User: Which surface does this nanobody cover on its target, a HEPN domain-containing protein from unclassified Methanosarcinaceae?

Target: MTIQFKPAHFLYISRFLVQTVKKEGSMSESFYKTAISRAYYAAFLESRIYAEKRMNFIGSKTGIDHKQLAACYQKSKNSSVRSVGHKLSKLKKWRSFSDYEIAASVQPTEKTAKEAIYYAQQIFLILDN

Starting nanobody: QVQLVEYGGGSVQAGGYLRLSCVASGSLSSLKIVGWYRQAPGKERELVASILSTGLALYADSVKGRFTISRDNAKNTVYLQMNSLKPEDTAVYYCAATRGFSLEPDYWGQGTQVTVSS

Here is the predicted structure of the unmutated complex.
Amino acid sequence: MTIQFKPAHFLYISRFLVQTVKKEGSMSESFYKTAISRAYYAAFLESRIYAEKRMNFIGSKTGIDHKQLAACYQKSKNSSVRSVGHKLSKLKKWRSFSDYEIAASVQPTEKTAKEAIYYAQQIFLILDN
Amino acid sequence: QVQLVEYGGGSVQAGGYLRLSCVASGSLSSLKIVGWYRQAPGKERELVASILSTGLALYADSVKGRFTISRDNAKNTVYLQMNSLKPEDTAVYYCAATRGFSLEPDYWGQGTQVTVSS
């Protein structure tokens, strides 16, 4: 049996990392940064699939897709769908911050990872309708 | 609402095995994630295994290789097969579920005691 990858698998893994991390362990920052990254990619992929199917979005495989995808949603006349664009932009900023903040005194927090999971889940809920 | 009931707890010697069942009163297919948690006296409750509606399972390091979670939607049941049991596995085991991906489960069972004697 072949298990097909789905964007939801990244969100599931993101949730699991936050649930099982040893907060005082040496790996906790890596767990939170990974959770932020997986929540972002889950939401991005889910949003691109929906936009391609329902909003005439023509994606490319370049990094420009992230900006174009958010802009596509922000043009929607439906306020819930428009909010996906804002949430994607926020998730991308959180992922970018966690990728570049290596200094021990400035680190992605447990709070940021939990917010990323919440935003990604909200995107999934909005687009499941 | 969904009700979850755990079965299969009991006492066993170290090295033994038990199989826990979590039976859902509603359709299991509406529950995105089901997990088994445990709580030993004086300790915080911890996730030991979870299973996604697609069948993807994840395990805490402390039980990896010894415990197996599985899902039978036709029987509205999630199982936890616990092999090579150790005294440190002694705890109350809880089944819990979410409809989505929230960090806090939406539904909790009442728990079933597992006791592993040396």

Expert: It covers the first helix, around Tyr12, Arg15 and Phe16, and part of the last, around Gln121. Numbering runs sequentially along each chain, without an antibody scheme. However plausible, all structures and binding effects here are computed, not measured. Each candidate is compared with the parent, the best design so far.

User: What happens with Ile33Leu in CDR1 and Leu103Thr in CDR3?

Expert: The candidate scores far below the parent, with no reliable pose. Ile33 rests against the target's Tyr12 and Arg15, and Leu103 against its Arg15, Val18, Lys114 and Ile117. Shorter, polar threonine may cover that patch poorly, though either replacement could be responsible.

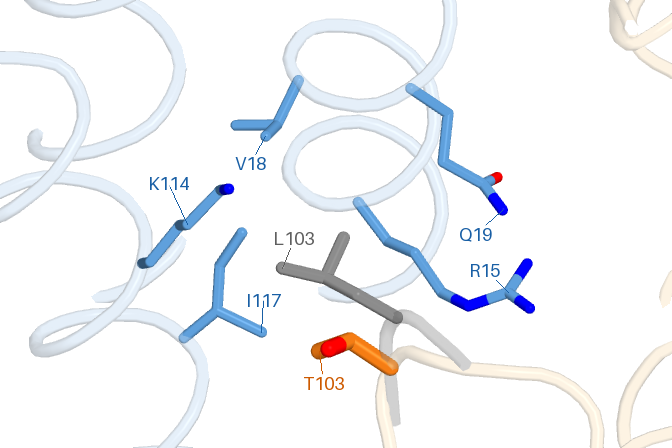
Leu103Thr overlaid on the parent's pose near Arg15, Val18 and Ile117, with the old side chain gray, the new orange and target residues blue. Each close-up shows one of several predicted models, with close polar atoms joined by dashes; a bond that most other predictions lack is treated as absent in the text.

User: And Thr98Asn with Gly100Ser, both in CDR3?

Expert: These are expected to help. The old residues only graze the target, whereas Asn98 hydrogen-bonds to its Arg15 and Ser100 to its Gln121. Those polar pairings probably outweigh the lost backbone bond from binder Phe101 to Arg15. This becomes the parent.

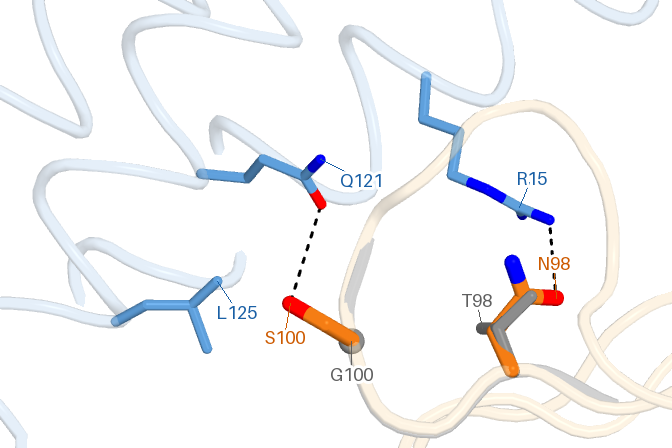
Thr98Asn and Gly100Ser beside target Arg15 and Gln121.

User: What about Leu52His in CDR2?

Expert: It outperforms the parent in silico and is carried forward. Both side chains pack against target Tyr12, so the contacts don't explain the gain, though a flat ring may suit tyrosine better.

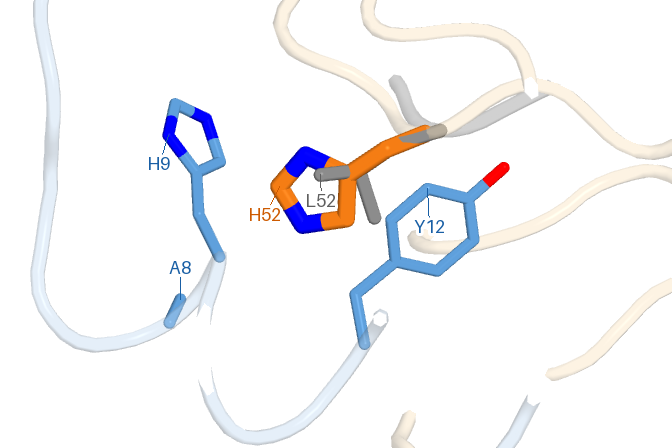
Leu52His with target Ala8, His9 and Tyr12.

User: Gly55Asp, in the same loop?

Expert: It scores level with the parent, which stays. Either residue only brushes target Ile3, so the charge probably has little to interact with.

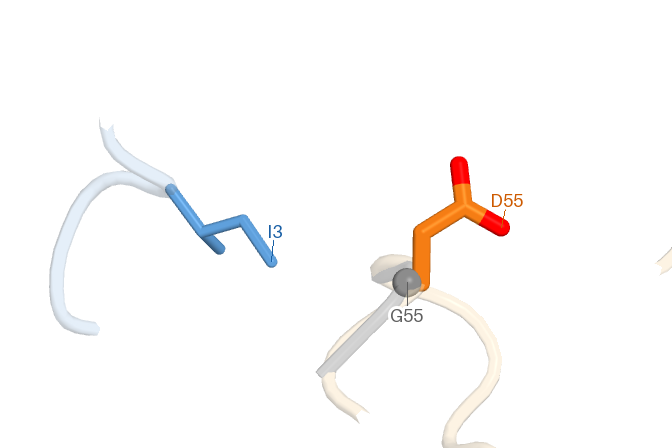
Gly55Asp near target Ile3.

User: Suppose Gly55Asp comes with Ser50Asp in CDR2 and Asn98Lys.

Expert: That candidate is far less likely to bind, by the model, and finds no dependable pose. Ser50 and Asn98 normally hydrogen-bond to target Tyr12 and Arg15, respectively. Since Gly55Asp alone is neutral, I suspect a buried charge at 50 or repulsion between Lys98 and Arg15.

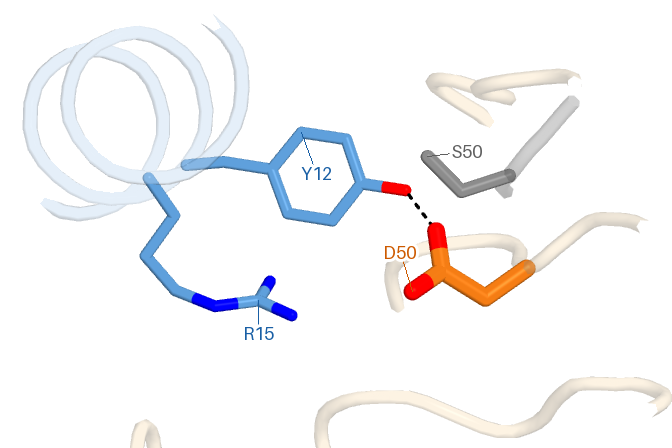
Ser50Asp beside target Tyr12 and Arg15.

User: How do Thr54Gln, Leu56Trp and Leu58Trp fare in CDR2?

Expert: They underperform badly in silico, leaving the pose uncertain. In the parent, Thr54 hydrogen-bonds to target His9, while the leucines flank target Tyr12 and reach its His9, Ile13 and Phe16. Three larger side chains may overcrowd this stretch of helix.

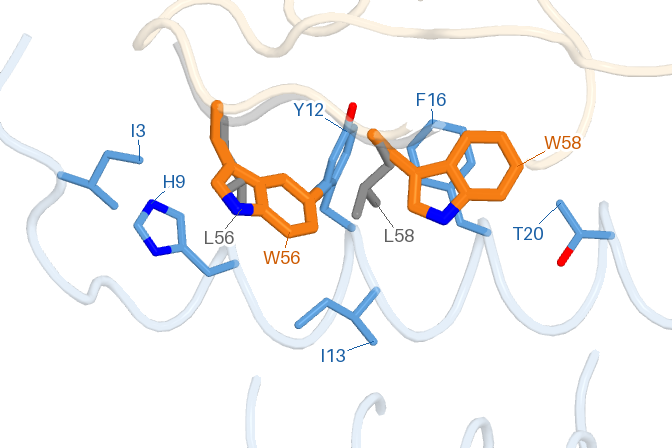
Leu56Trp and Leu58Trp along target His9, Tyr12, Ile13 and Phe16.

User: And Leu58Gly with Phe101Gln in CDR3?

Expert: The pair is expected to hurt severely, and no convincing pose emerges. Glycine removes the side chain covering target Tyr12, Ile13 and Phe16, while glutamine puts an amide where a ring meets target Ala8, Leu11 and Tyr12. Both plausibly cost hydrophobic packing.

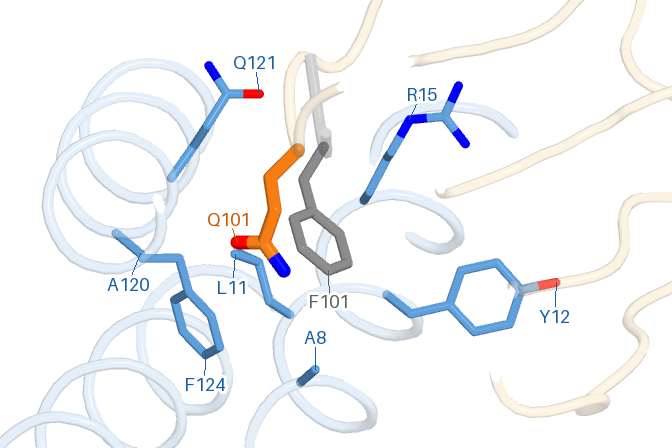
Phe101Gln overlaid on the parent's pose near target Ala8, Leu11 and Tyr12.

User: What do Thr54Asp and Leu58Ile do?

Expert: They score below the parent. Asp54 keeps the hydrogen bond to target His9 and adds a salt bridge to its Lys6, but Ile58 loses target Ile13, and binder Ser100 shifts its packing from target Gln121 to Leu125. An exposed salt bridge may barely repay the water it displaces.

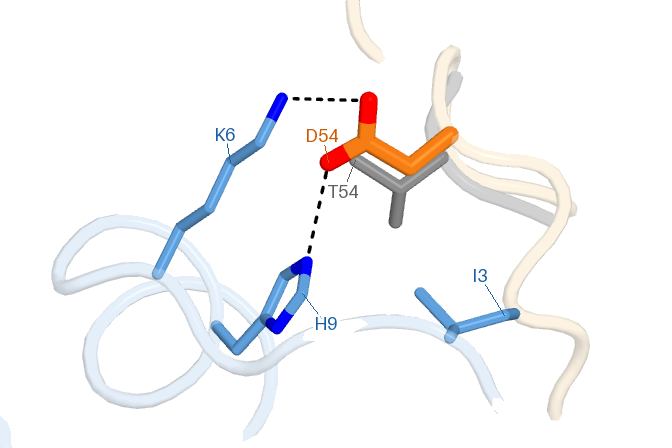
Thr54Asp with target Ile3, Lys6 and His9.

User: Leu58Val alone?

Expert: It is expected to make little difference, so the parent stays. Valine keeps target Tyr12 and Phe16 but loses Ile13. That contact thus seems dispensable, and is unlikely to explain the previous result.

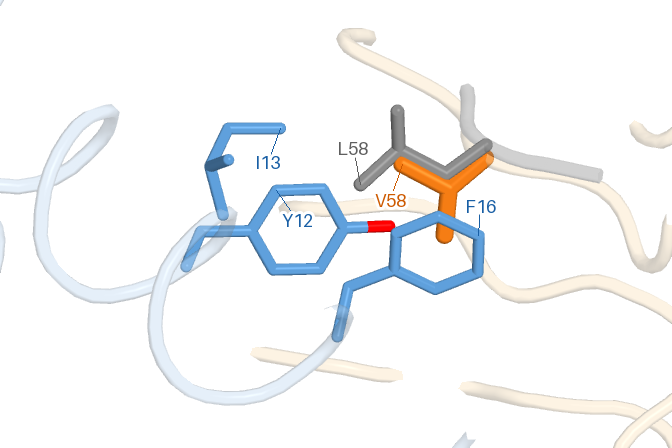
Leu58Val facing target Tyr12, Ile13 and Phe16.

User: How about His52Phe with Phe101Tyr and Ser102Gly in CDR3?

Expert: By the model, binding is much less likely, with no settled pose. The parent's rings at 52 and 101 both touch target Tyr12, and Ser102 makes backbone hydrogen bonds to target Arg15 and Gln121. Glycine might loosen that loop, but the three effects can't be separated.

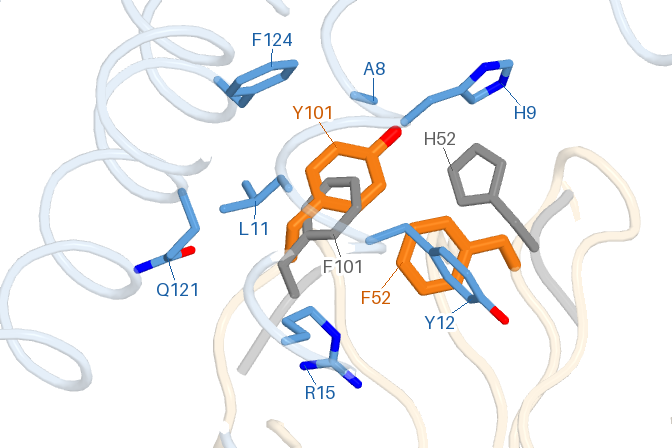
His52Phe and Phe101Tyr near target His9, Leu11 and Tyr12.

User: And Phe101Val?

Expert: It ties with the parent in silico and isn't kept. Valine still touches target Leu11 and Tyr12, trading Ala8 and Gln121 for Arg15. Binder Ser102 loses its bond to Gln121, while Leu103 gains a backbone bond to target Gln19 and packing on Ile117. A ring at 101 appears optional.

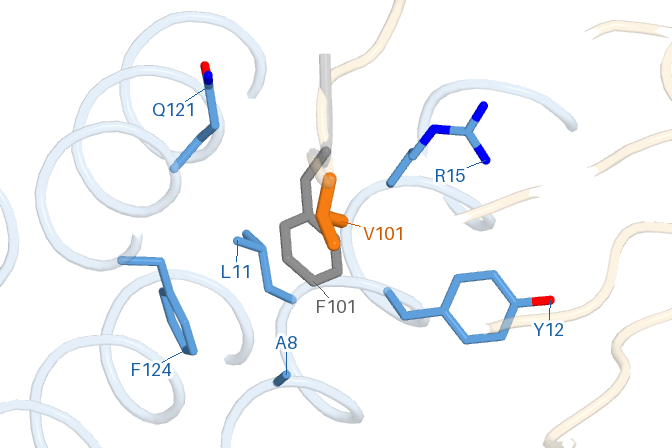
Phe101Val near target Leu11, Tyr12 and Arg15.

User: What of Leu56Pro and Tyr59Asp in CDR2, plus Phe101Leu?

Expert: This candidate underperforms in silico. Leu101 keeps most of the phenylalanine's contacts, and position 59 hardly reaches target Phe16 either way. Pro56 touches target Ile3 and His9 but leaves Tyr12, and binder positions 51 and 56 both lose backbone bonds to that tyrosine. Proline, lacking a backbone NH, is the likeliest cause.

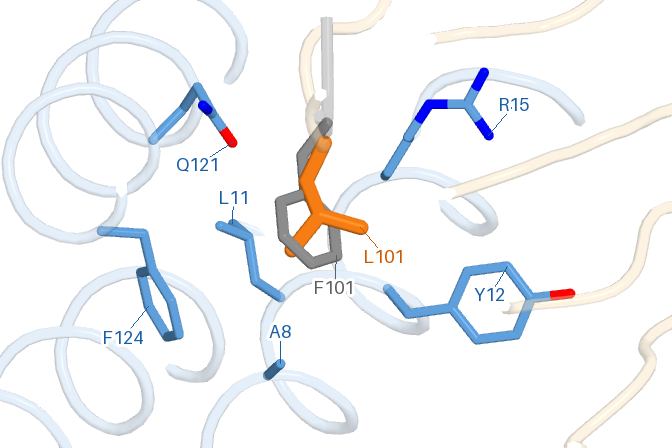
Phe101Leu near target Ala8, Leu11 and Tyr12.

User: Ile33Met, His52Arg and Leu103Tyr?

Expert: Together they score far below the parent, without a trustworthy pose. The original residues pack around target Tyr12, Arg15 and Val18. Longer or bulkier side chains may not fit, and Arg52 adds positive charge to a face already carrying Arg15.

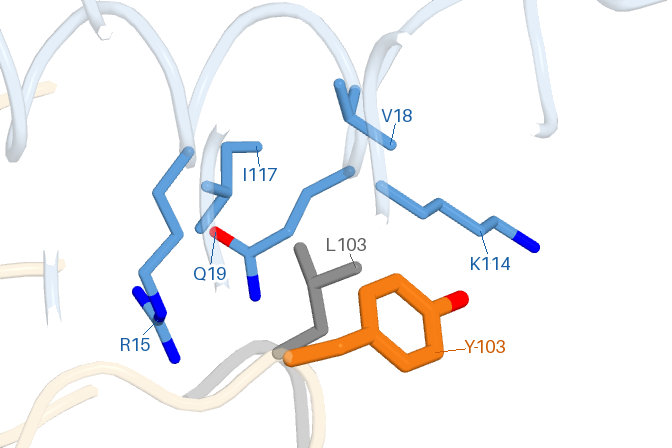
Leu103Tyr overlaid on the parent's pose near target Arg15, Val18 and Lys114.

User: What about Ala57Leu in CDR2 with Ser102Thr?

Expert: They are expected to hurt greatly, and the pose becomes unreliable. Ala57 scarcely touches target Tyr12, and Ser102 bonds to the target through its backbone, so the contacts explain little. Either replacement might distort its loop.

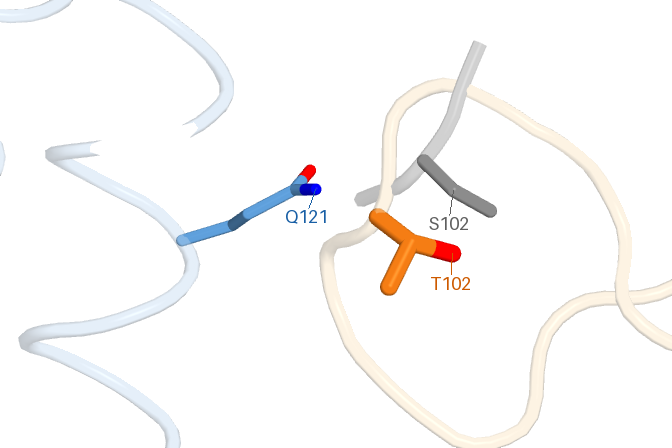
Ser102Thr beside target Gln121.

User: And Leu56Gly with Ser100His?

Expert: The result is far less likely to bind, by the model. Gly56 gives up target His9 and Tyr12 and makes no lasting contact. His100 packs against target Leu125 instead of bonding to Gln121, and hydrogen bonds from binder Asn98 and Phe101 disappear. Both loops seem to lose their grip.

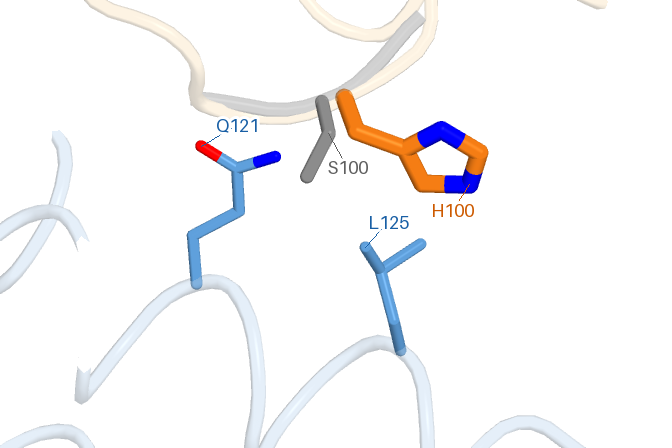
Ser100His with target Gln121 and Leu125.

User: Leu56Asp by itself?

Expert: It scores far below the parent. Aspartate hydrogen-bonds to target His9 but loses leucine's packing on His9 and Tyr12 and its backbone bond to Tyr12. Binder Phe101 also loses its bond to target Gln121. Every candidate that replaces Leu56 falls behind, suggesting this spot needs a snug hydrophobic side chain.

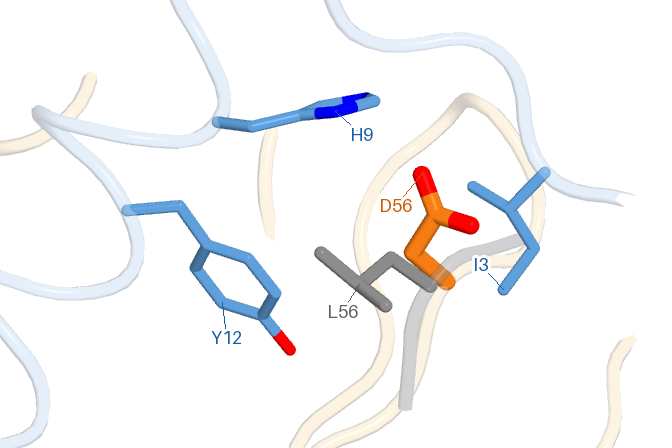
Leu56Asp near target Ile3, His9 and Tyr12.

User: How do Ser50Asn, Phe101Tyr and Ser102Leu do?

Expert: They outperform the parent in silico and are kept. Asn50 retains the backbone bond to target Tyr12, swaps the other bond for packing, and hydrogen-bonds to target Gln19. Tyr101 sits much as phenylalanine does. Leu102 keeps the backbone bond to target Arg15 and trades the one to Gln121 for packing on Tyr118 and Gln121. Wider coverage may outweigh binder Ile51's lost bond to Tyr12, though no single replacement can be credited.

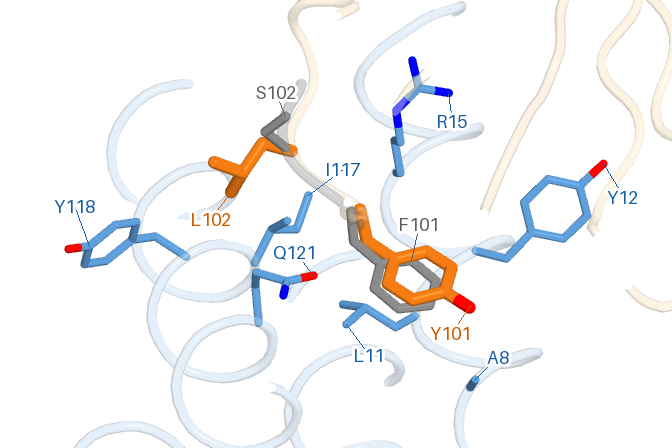
Phe101Tyr and Ser102Leu near target Tyr12, Arg15, Tyr118 and Gln121.

User: Which design is best overall?

Expert: That last candidate, carrying Ser50Asn, Leu52His, Thr98Asn, Gly100Ser, Phe101Tyr and Ser102Leu. It scores far above the start, with a confidently predicted interface.

Final nanobody: QVQLVEYGGGSVQAGGYLRLSCVASGSLSSLKIVGWYRQAPGKERELVANIHSTGLALYADSVKGRFTISRDNAKNTVYLQMNSLKPEDTAVYYCAANRSYLLEPDYWGQGTQVTVSS

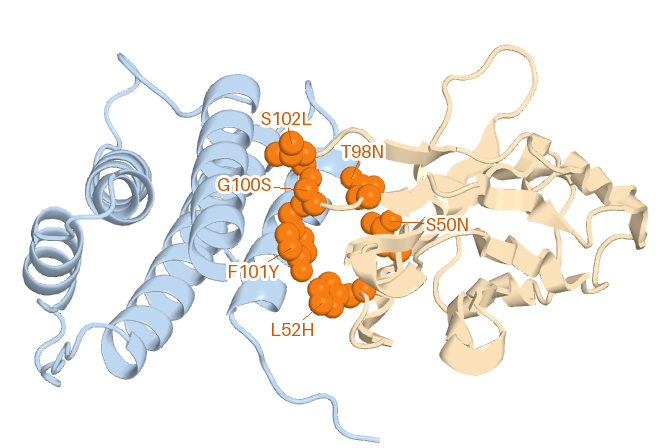
The final complex, target pale blue and binder pale orange, with side chains that differ from the start as orange spheres.

User: So what does this target want from a binder?

Expert: The predictions favor surrounding target Tyr12 with binder Ile33, His52, Leu56 and a modest hydrophobe at 58, where leucine or valine serves. Position 101 suits a hydrophobic or aromatic side chain against target Leu11 and Tyr12. Leucines at 102 and 103 cover the target's Tyr118 and Val18, while framework Leu47 covers its Phe16.

Small, neutral polar residues fit the rest: binder Asn50, Thr54, Asn98 and Ser100 meet target Gln19, His9, Arg15 and Gln121, respectively.

The clearest thing to avoid is aspartate in place of Leu56. With less certainty, since they come in combinations, the predictions also disfavor charges at 50, 52, 54 or 98, tryptophans at 56 and 58, glycine or proline at packing positions, and replacing Leu103.